The target is a DUF2384 domain-containing protein from Marinobacter.

Target sequence: MHHPPWKLRRLGGGHHQVILGYTHKCDNRNRRYAMDAATQQSRRDAAFQILTTWRLDPQQKDQLLDEYENVLSVLSIADSLYAIYEGDADRASRWPSRPNAAFGGQTPLEAMLSGDCERVRKYLKYHVYNA

Starting antibody Fv, numbered sequentially along each chain: VH: EVQLVESGGGLIQPGGSLRLSCSASEFTLIKYGMTWVRQAPGKGLEWVSIIGLPGDLIYADSVKGRFSISRDDSRNTLYLQMNSLRAEDTAVYYCARGLSGPRRASTEFAFAIWGQGTMVTVSS VL: QSALTQPPSASGSPGQSVTISCTGTRSDIGSGKYVSWYQQHPGKAPKLIISEVSKRPSGVPARFSGSKSGNRASLTVSGLQTEDEADYYCSSTASSTDEVVFGTGTKVTVL

Folding the sequences together gives this model.
């Protein structure tokens, strides 16, 4: 069975909700700062795992995840792909490296690596909302 | 009525280029998987290329690197740019639309609406 | 990548049943992928008659039925009529590439 490691929980209502890549347990010590830092590291780890399934090399993954805004975009993109492909993780993982009509024949990964993660995120949200 | 109309076929020499168009009526192209399928005279159906949902471009190995599928949302038109044409590319070219709207993997590759085709002949 | 295998021809008399096989591999038909069937009369575009293995689009007569077992799909035409004389193609997707694959085609003759 091909479950992505970022798959955590599902909410009711017949839809997959936005799913973080994995569950992170909070430490009670210095809760506010430790939770915020631990949460950010948890999300970076999940995004890194997602990018591995998209077959990026280590340098490309580090480049993308340098900005925290990109971490959040990668998580949102993965959630959207999982919803669009009805839970077929293999199809979802193949989309980012395929040329795409909405990106002038470039791949979504090329757009993300050139700094345009937000454009890819918004494009996928359009498809989720217009289904 | 929902229709697809292909155009741009003709006679071309080997190595030449041709662009096929497929105009859609009564539905919005970007909401469906759209494909090109060809049929050589007296032969079976051969899939060529698809713009899938959400927008990814997939090609048959036989045309990869030579053919390019695209669409113009403002004209509601699908295109197939064919370069480096060979005699074995001679066929009737059909465009076709998936059965249901976006996000239905079960019907995205079930082609319910077809044009009547446009003939491409690659011959010296 | 490889075409789905169909018998080149099949025949029956009016009122009889004809069954057409469509054989693939684990990576296309056998992977739980959906199978479609198309009918094509000479000089005409293909017409979708079965989607999702066994579903008939609106307007397709009930005498057309589809099924699948393992790496093999089947189209059955019961109560054969003269207008059923046509070429029939199955299709599926290759699970590793999402490429569409058509069958080799079957010419159905009504005797």
């Amino acid at each position: 069975m091909h479950h992505p490691p970022w798959k955590l929980r599902r909410l009711g209502g017949g839809h997959h909700q936005v799913i973080l890549g994995y569950t992170h347990k909070c430490d009670n010590r210095n809760r506010r700062y430790a939770m915020d830092a631990a949460t950010q590291q948890s999300r970076r780890d999940a995004a890194f795992q997602i990018l591995t399934t998209w077959r990026l090399d280590p340098q490309q993954k580090d480049q993308l995840l340098d900005e925290y805004e990109n971490v959040l975009s990668v998580l949102s993109i993965a959630d959207s792909l999982y919803a669009i492909y009805e839970g077929d993780a293999d199809r979802a993982s193949r989309w980012p490296s395929r040329p795409n009509a909405a990106f002038g024949g470039q791949t979504p990964l090329e757009a993300m690596l050139s700094g345009d993660c937000e454009r890819v995120r918004k494009y996928l949200k359009y498809h989720v909302y217009n289904a | 009525e929902v229709q697809l109309v292909e155009s741009g076929g003709g006679l071309i020499q080997p190595g030449g280029s041709l662009r096929l168009s497929c105009s859609a009526s009564e539905f919005t192209l970007i909401k469906y998987g759209m494909t090109w399928v060809r049929q050589a005279p007296g032969k079976g159906l051969e899939w060529v290329s698809i713009i899938g949902l959400p927008g990814d471009l997939i090609y048959a190995d036989s045309v990869k690197g030579r053919f390019s599928i695209s669409r113009d949302d403002s004209r509601n038109t699908l295109y197939l740019q064919m370069n480096s044409l060979r005699a074995e590319d001679t066929a009737v070219y059909y465009c076709a639309r998936g059965l249901s709207g976006p996000r239905r993997a079960s019907t995205e590759f079930a082609f319910a609406i077809w044009g009547q085709g446009t003939m491409v002949t690659v011959s010296s | 990548q490889s075409a789905l295998t169909q018998p080149p021809s099949a025949s029956g008399s009016p009122g009889q049943s004809v069954t057409i096989s469509c054989t693939g591999t684990r990576s296309d038909i056998g992977s739980g992928k959906y199978v479609s069937w198309y009918q094509q009369h000479p000089g005409k575009a293909p017409k979708l008659i079965i989607s999702e293995v066994s579903k008939r689009p609106s307007g397709v007569p009930a005498r057309f039925s589809g099924s699948k077992s393992g790496n093999r799909a089947s189209l059955t035409v019961s109560g054969l009529q003269t207008e059923d004389e046509a070429d029939y193609y199955c299709s599926s997707t290759a699970s590793s590439t999402d490429e569409v694959v058509f069958g080799t085609g079957t010419k159905v003759t009504v005797l």

Every structure and binding effect described here comes from computation, not from measurement.

## Step 1: VH P54→N

VH P54, in CDR-H2, packs against the target's I84, Y85, W95, L124 and H127, while its backbone hydrogen-bonds to W95, N100 and Y123. (Residues without a VH or VL label are the target's.) With asparagine here, computed binding goes down. The backbone bonds survive and a hydrogen bond to Y85 appears, but only W95 remains as a packing partner. A polar amide probably cannot repay the lost contact with this largely hydrophobic pocket, and the starting sequence remains the working design.

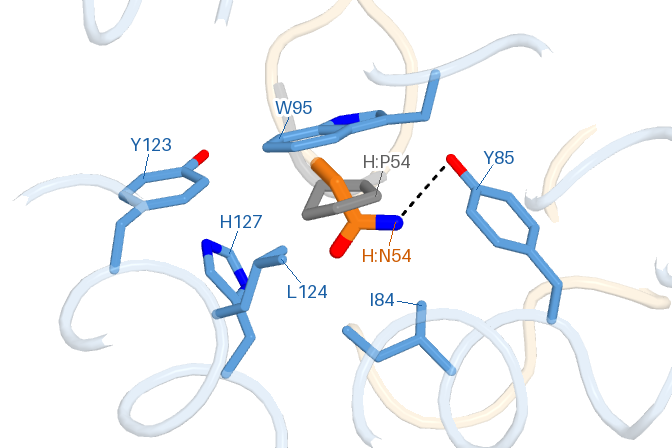
VH P54→N among the target's I84, Y85, W95, Y123, L124 and H127, with the old side chain gray, the new one orange and target residues blue. The close-ups each come from a single predicted structure, whose polar contacts are dashed; only those that persist from model to model count as bonds in the text.

## Step 2: VL S95→E/D98→N

Both positions are in CDR-L3. VL S95 makes a backbone hydrogen bond to R94, and VL D98 forms salt bridges with R91, R94 and R98. The variant ranks far worse, with no reliable bound structure to inspect. Removing a carboxylate from this arginine cluster is a plausible cause, though the bulkier glutamate could also be responsible. Neither change is kept.

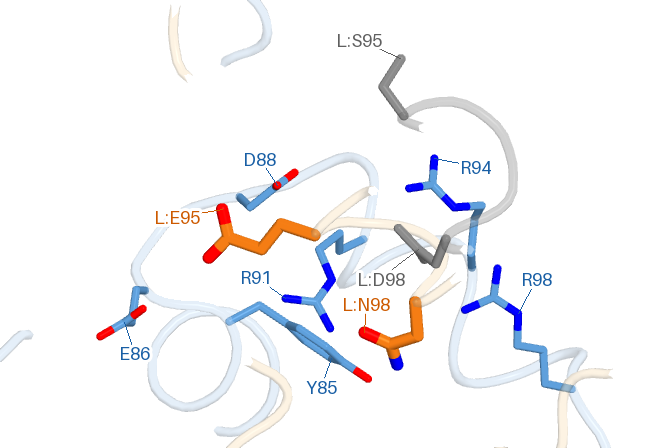
VL S95→E/D98→N, laid onto the earlier design's pose, near the target's R91, R94 and R98.

## Step 3: VH I51→G

VH I51, in CDR-H2, rests against A101. Cutting it back to glycine makes the antibody far less likely to bind, by the model, and its placement on the target becomes uncertain. That is a large cost for a modest contact, so the isoleucine may also brace the loop. It stays.

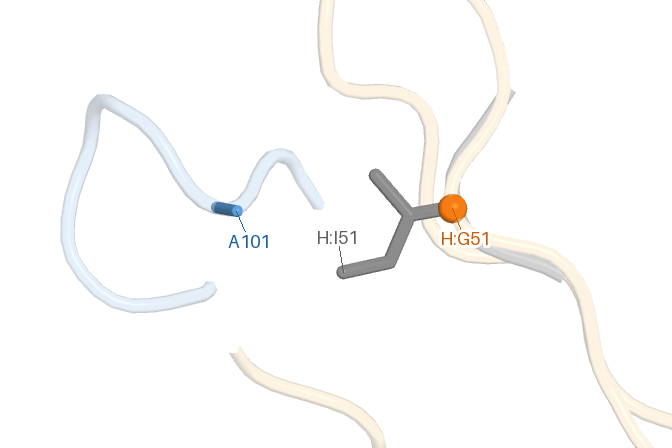
VH I51→G beside the target's A101.

## Step 4: VL S96→K

VL S96, in CDR-L3, only grazes R94. With lysine, the design ranks about the same. The new residue also just brushes R94, and although VH P102 now packs on A131, this brings no clear benefit. The working design is unchanged.

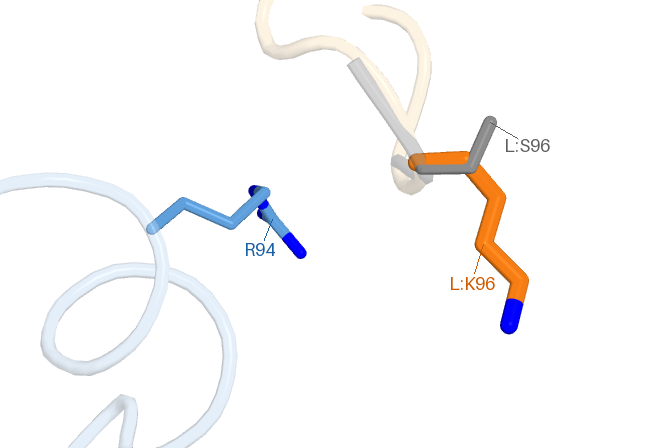
VL S96→K next to the target's R94.

## Step 5: VH L57→W

VH L57, in CDR-H2, lies along the target loop of P99, N100 and A101, with a backbone-to-backbone hydrogen bond to P99. Computed binding falls sharply with tryptophan, and no dependable pose emerges. The indole may be too large to let the two backbones meet, so leucine is retained.

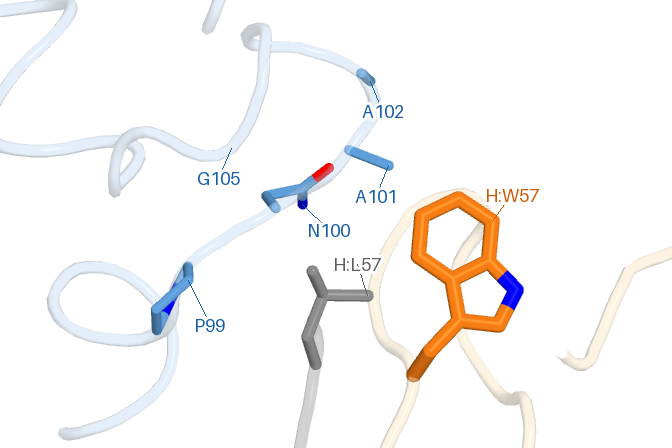
VH L57→W by the target's P99, N100, A101 and A102.

## Step 6: VH L57→Q/R103→L

Here the leucine on the P99–A101 loop becomes glutamine, while VH R103, which packs on A131 from CDR-H3, becomes leucine. The pair ranks far worse and is dropped. The model cannot settle on a complex, so there are no new contacts to read. A polar group at VH 57 may suit the proline and alanine surface poorly, but this step cannot separate the two changes.

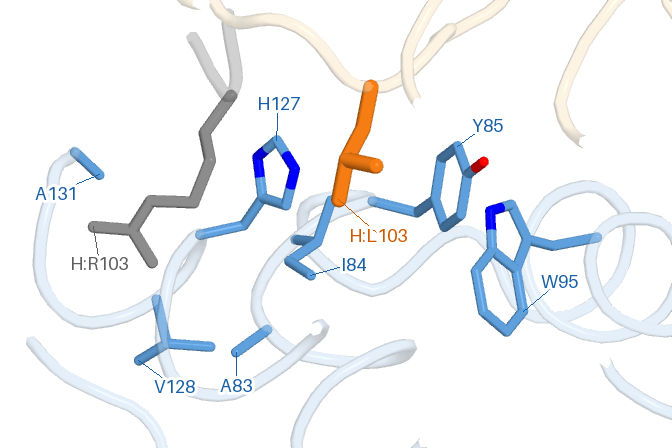
VH R103→L, laid onto the earlier design's pose, near the target's I84, H127, V128 and A131.

## Step 7: VH R103→H/VL K33→L

VH R103, the contact with A131, now changes alongside VL K33, a CDR-L1 residue in marginal contact with D88. The result is less likely to bind, by the model. The histidine only skims E86, and the leucine has no stable partner. Nearby, VH E108 loses its salt bridge to R91 and VH F109 its packing on that arginine. This loosening around R91 may explain the decline, whichever change causes it, and both are discarded.

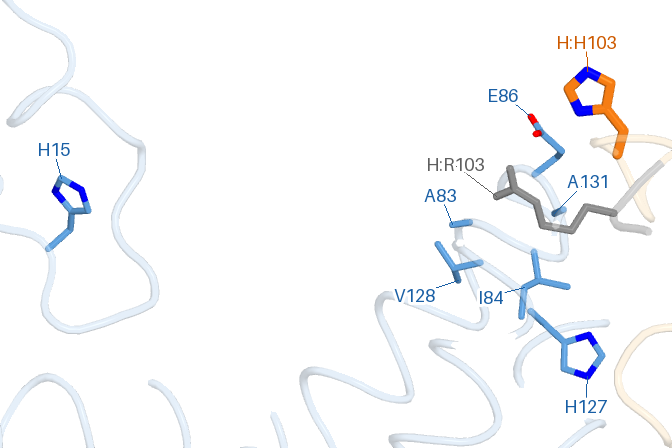
VH R103→H near the target's I84, E86, H127 and A131.

## Step 8: VH R103→T

This time VH R103 changes alone, giving up the long side chain that reaches A131. Computed binding holds roughly steady. Threonine makes glancing contact with A83, I84, E86, H127 and V128, while VH P102 takes over the packing on A131. The arginine thus looks dispensable, which hints that the partner changes matter in steps 6 and 7. With nothing gained, it remains in the working design.

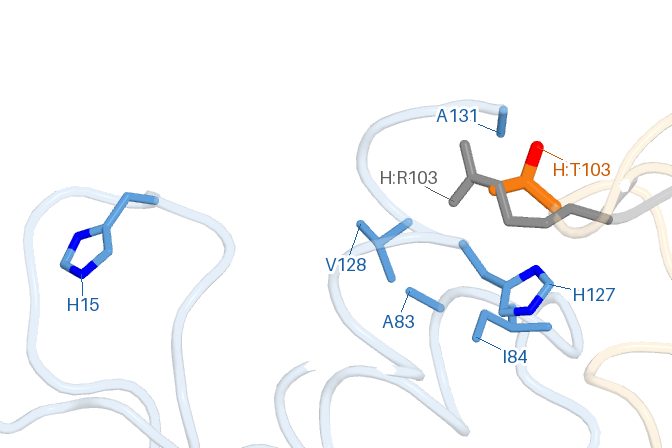
VH R103→T near the target's A83, I84, H127, V128 and A131.

## Step 9: VL S31→G/S96→K

VL S31, in CDR-L1, has no lasting contact with the target, and VL S96 sits at the fringe of R94. Together these changes make the antibody more likely to bind, by the model, and the variant becomes the working design. VL K96 now makes a backbone hydrogen bond to R94, and VH P102 packs on A131. The glycine itself makes no steady contact. Because the lysine alone was neutral, the gain appears to need the glycine, by itself or in combination. It may let the VL loops settle differently, but the contacts do not show how.

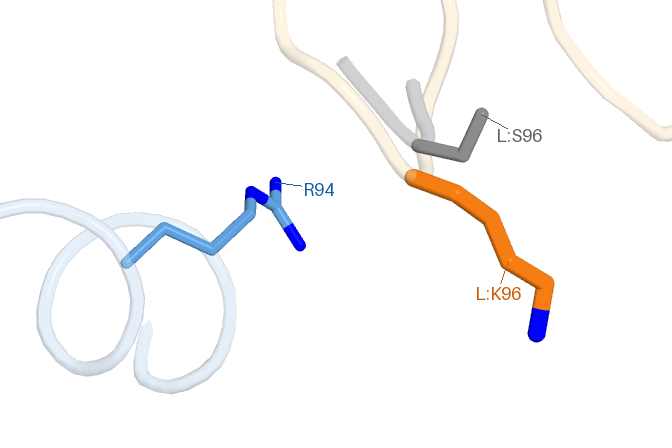
VL S96→K beside the target's R94.

## Step 10: VH P54→L

In the working design, VH P54 packs against I84, Y85, W95, Y123, L124 and H127. Leucine in its place ranks better and is carried forward. It keeps the backbone hydrogen bonds and all that packing except on Y123. Elsewhere, VH D56 gains a salt bridge to R91, VL K33 comes close to the like-charged R94, and VH P102 leaves A131. Leucine adds no packing partner, so the gain may come from filling the hydrophobic pocket more snugly, or from the new salt bridge.

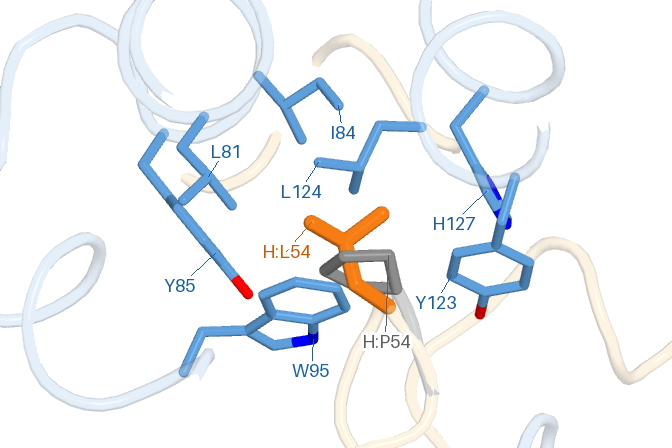
VH P54→L among the target's L81, I84, Y85, W95, Y123, L124 and H127.

## Step 11: VH G52→N/G55→A

These glycines flank the pocket-binding part of CDR-H2. VH G52 lightly touches R91, and VH G55 pairs its backbone with that of A101. With both replaced, computed binding drops steeply. The alanine keeps the backbone bond and packs on A101, and VH D56 gains hydrogen bonds to W95 and N100, but the asparagine finds no steady partner. Meanwhile VH I51 loses A101, and VH L54 loses its packing on L124 and its backbone bond to W95. One or both added side chains probably distort the loop, so the glycines stay.

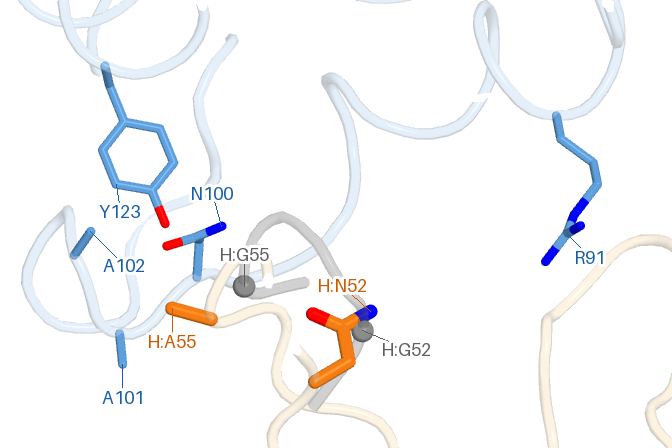
VH G52→N/G55→A near the target's R91, N100, A101 and Y123.

## Step 12: VH D56→W

VH D56 forms salt bridges with R91 and R98 and packs against W95 and R98. The tryptophan variant ranks worse and is set aside. It preserves the packing and adds a hydrogen bond to Y85, but a neutral ring cannot make the salt bridges. Next to these arginines, negative charge seems to be worth more than aromatic surface.

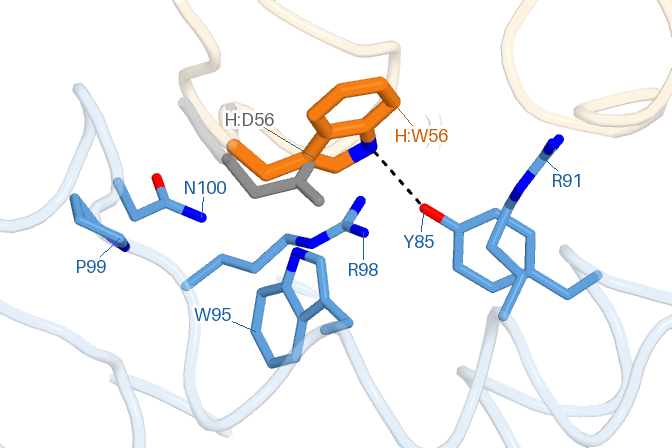
VH D56→W among the target's Y85, R91, W95 and R98.

## Step 13: VH L57→D/VL T97→N

VH L57 covers the P99–A101 loop, and VL T97, in CDR-L3, hydrogen-bonds to R98 through its backbone. By the model, this pair is less likely to bind. Both positions keep their backbone bonds, but the aspartate no longer packs on the loop. VH A105 gains a backbone bond to R91, while VH D56 loses its salt bridge there. The missing nonpolar contact is a likely cause, though neither change is tested alone. Neither is adopted.

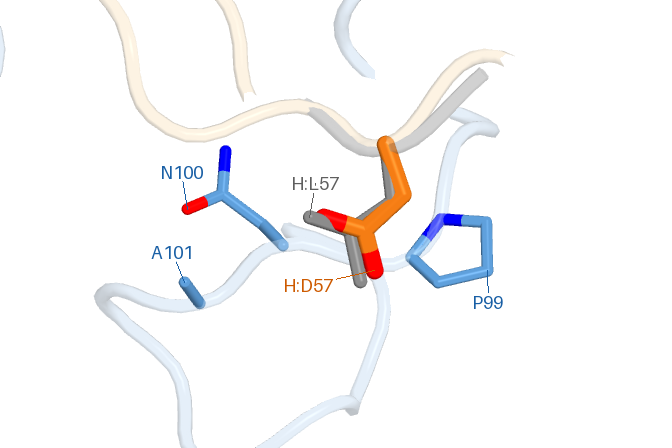
VH L57→D beside the target's P99, N100 and A101.

## Step 14: VH L57→M

Methionine now replaces the leucine lying against P99, N100 and A101. Computed binding is essentially unchanged, and the working design keeps leucine. Methionine reproduces both the packing and the backbone bond to P99. Taken with the tryptophan, glutamine and aspartate variants, this suggests that the site suits a nonpolar side chain of medium size.

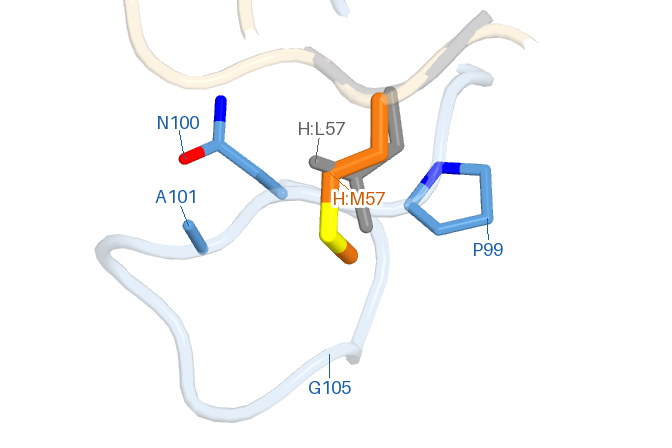
VH L57→M along the target's P99, N100 and A101.

## Step 15: VH L54→Q

VH L54 occupies the pocket lined by I84, Y85, W95, L124 and H127. Glutamine ranks worse, so leucine stays. The backbone bonds persist, as does packing on I84, W95 and H127, but packing on Y85 and L124 is lost. As with asparagine, an amide seems a poor match for these hydrophobic walls.

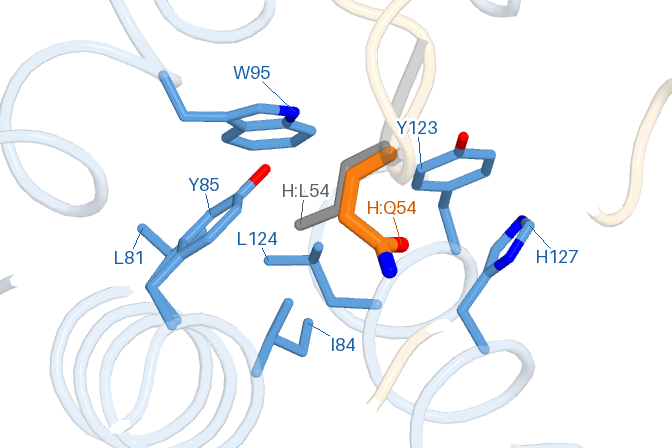
VH L54→Q among the target's I84, Y85, W95, L124 and H127.

## The final design and what the target favors

The best design is the one from step 10, carrying VH P54→L and VL S31→G/S96→K. It ranks far better than the start, and its interface is predicted with confidence.

Final sequence: VH: EVQLVESGGGLIQPGGSLRLSCSASEFTLIKYGMTWVRQAPGKGLEWVSIIGLLGDLIYADSVKGRFSISRDDSRNTLYLQMNSLRAEDTAVYYCARGLSGPRRASTEFAFAIWGQGTMVTVSS VL: QSALTQPPSASGSPGQSVTISCTGTRSDIGGGKYVSWYQQHPGKAPKLIISEVSKRPSGVPARFSGSKSGNRASLTVSGLQTEDEADYYCSSTASKTDEVVFGTGTKVTVL

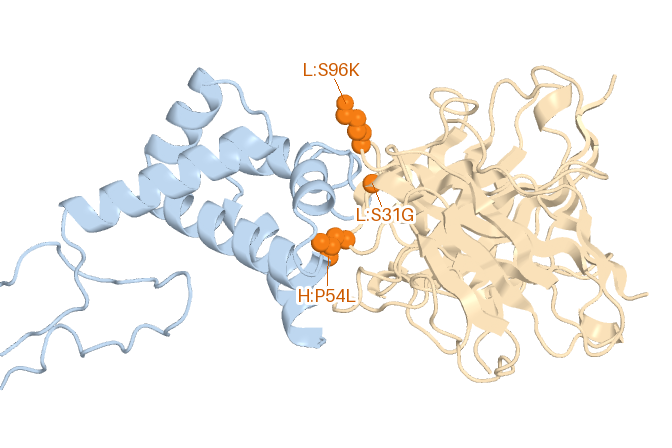
The final complex, with the target pale blue, the binder pale orange and the side chains that differ from the start as orange spheres.

The predictions favor a binder that anchors CDR-H2 in the pocket of I84, Y85, W95, L124 and H127. VH 54 does best with leucine among the residues tried, and polar amides lose ground even with their backbone bonds intact. The neighboring P99–A101 loop calls for backbone pairing with VH 55 and VH 57, leucine or methionine at VH 57, and the isoleucine at VH 51. The glycines at VH 52 and VH 55 are safest left in place.

The arginines R91, R94 and R98 favor acidic partners. The evidence is most direct for VH D56, while VL D98 and VH E108 fit the same pattern. CDR-L3 adds backbone bonds to R94 and R98, and VL G31 with VL K96 improves computed binding as a pair. VH 103 is less demanding, accepting threonine as readily as arginine. The predictions argue against polar groups on the hydrophobic contacts, a large ring at VH 57, stripping the side chain from VH 51, and giving up negative charge beside the arginines.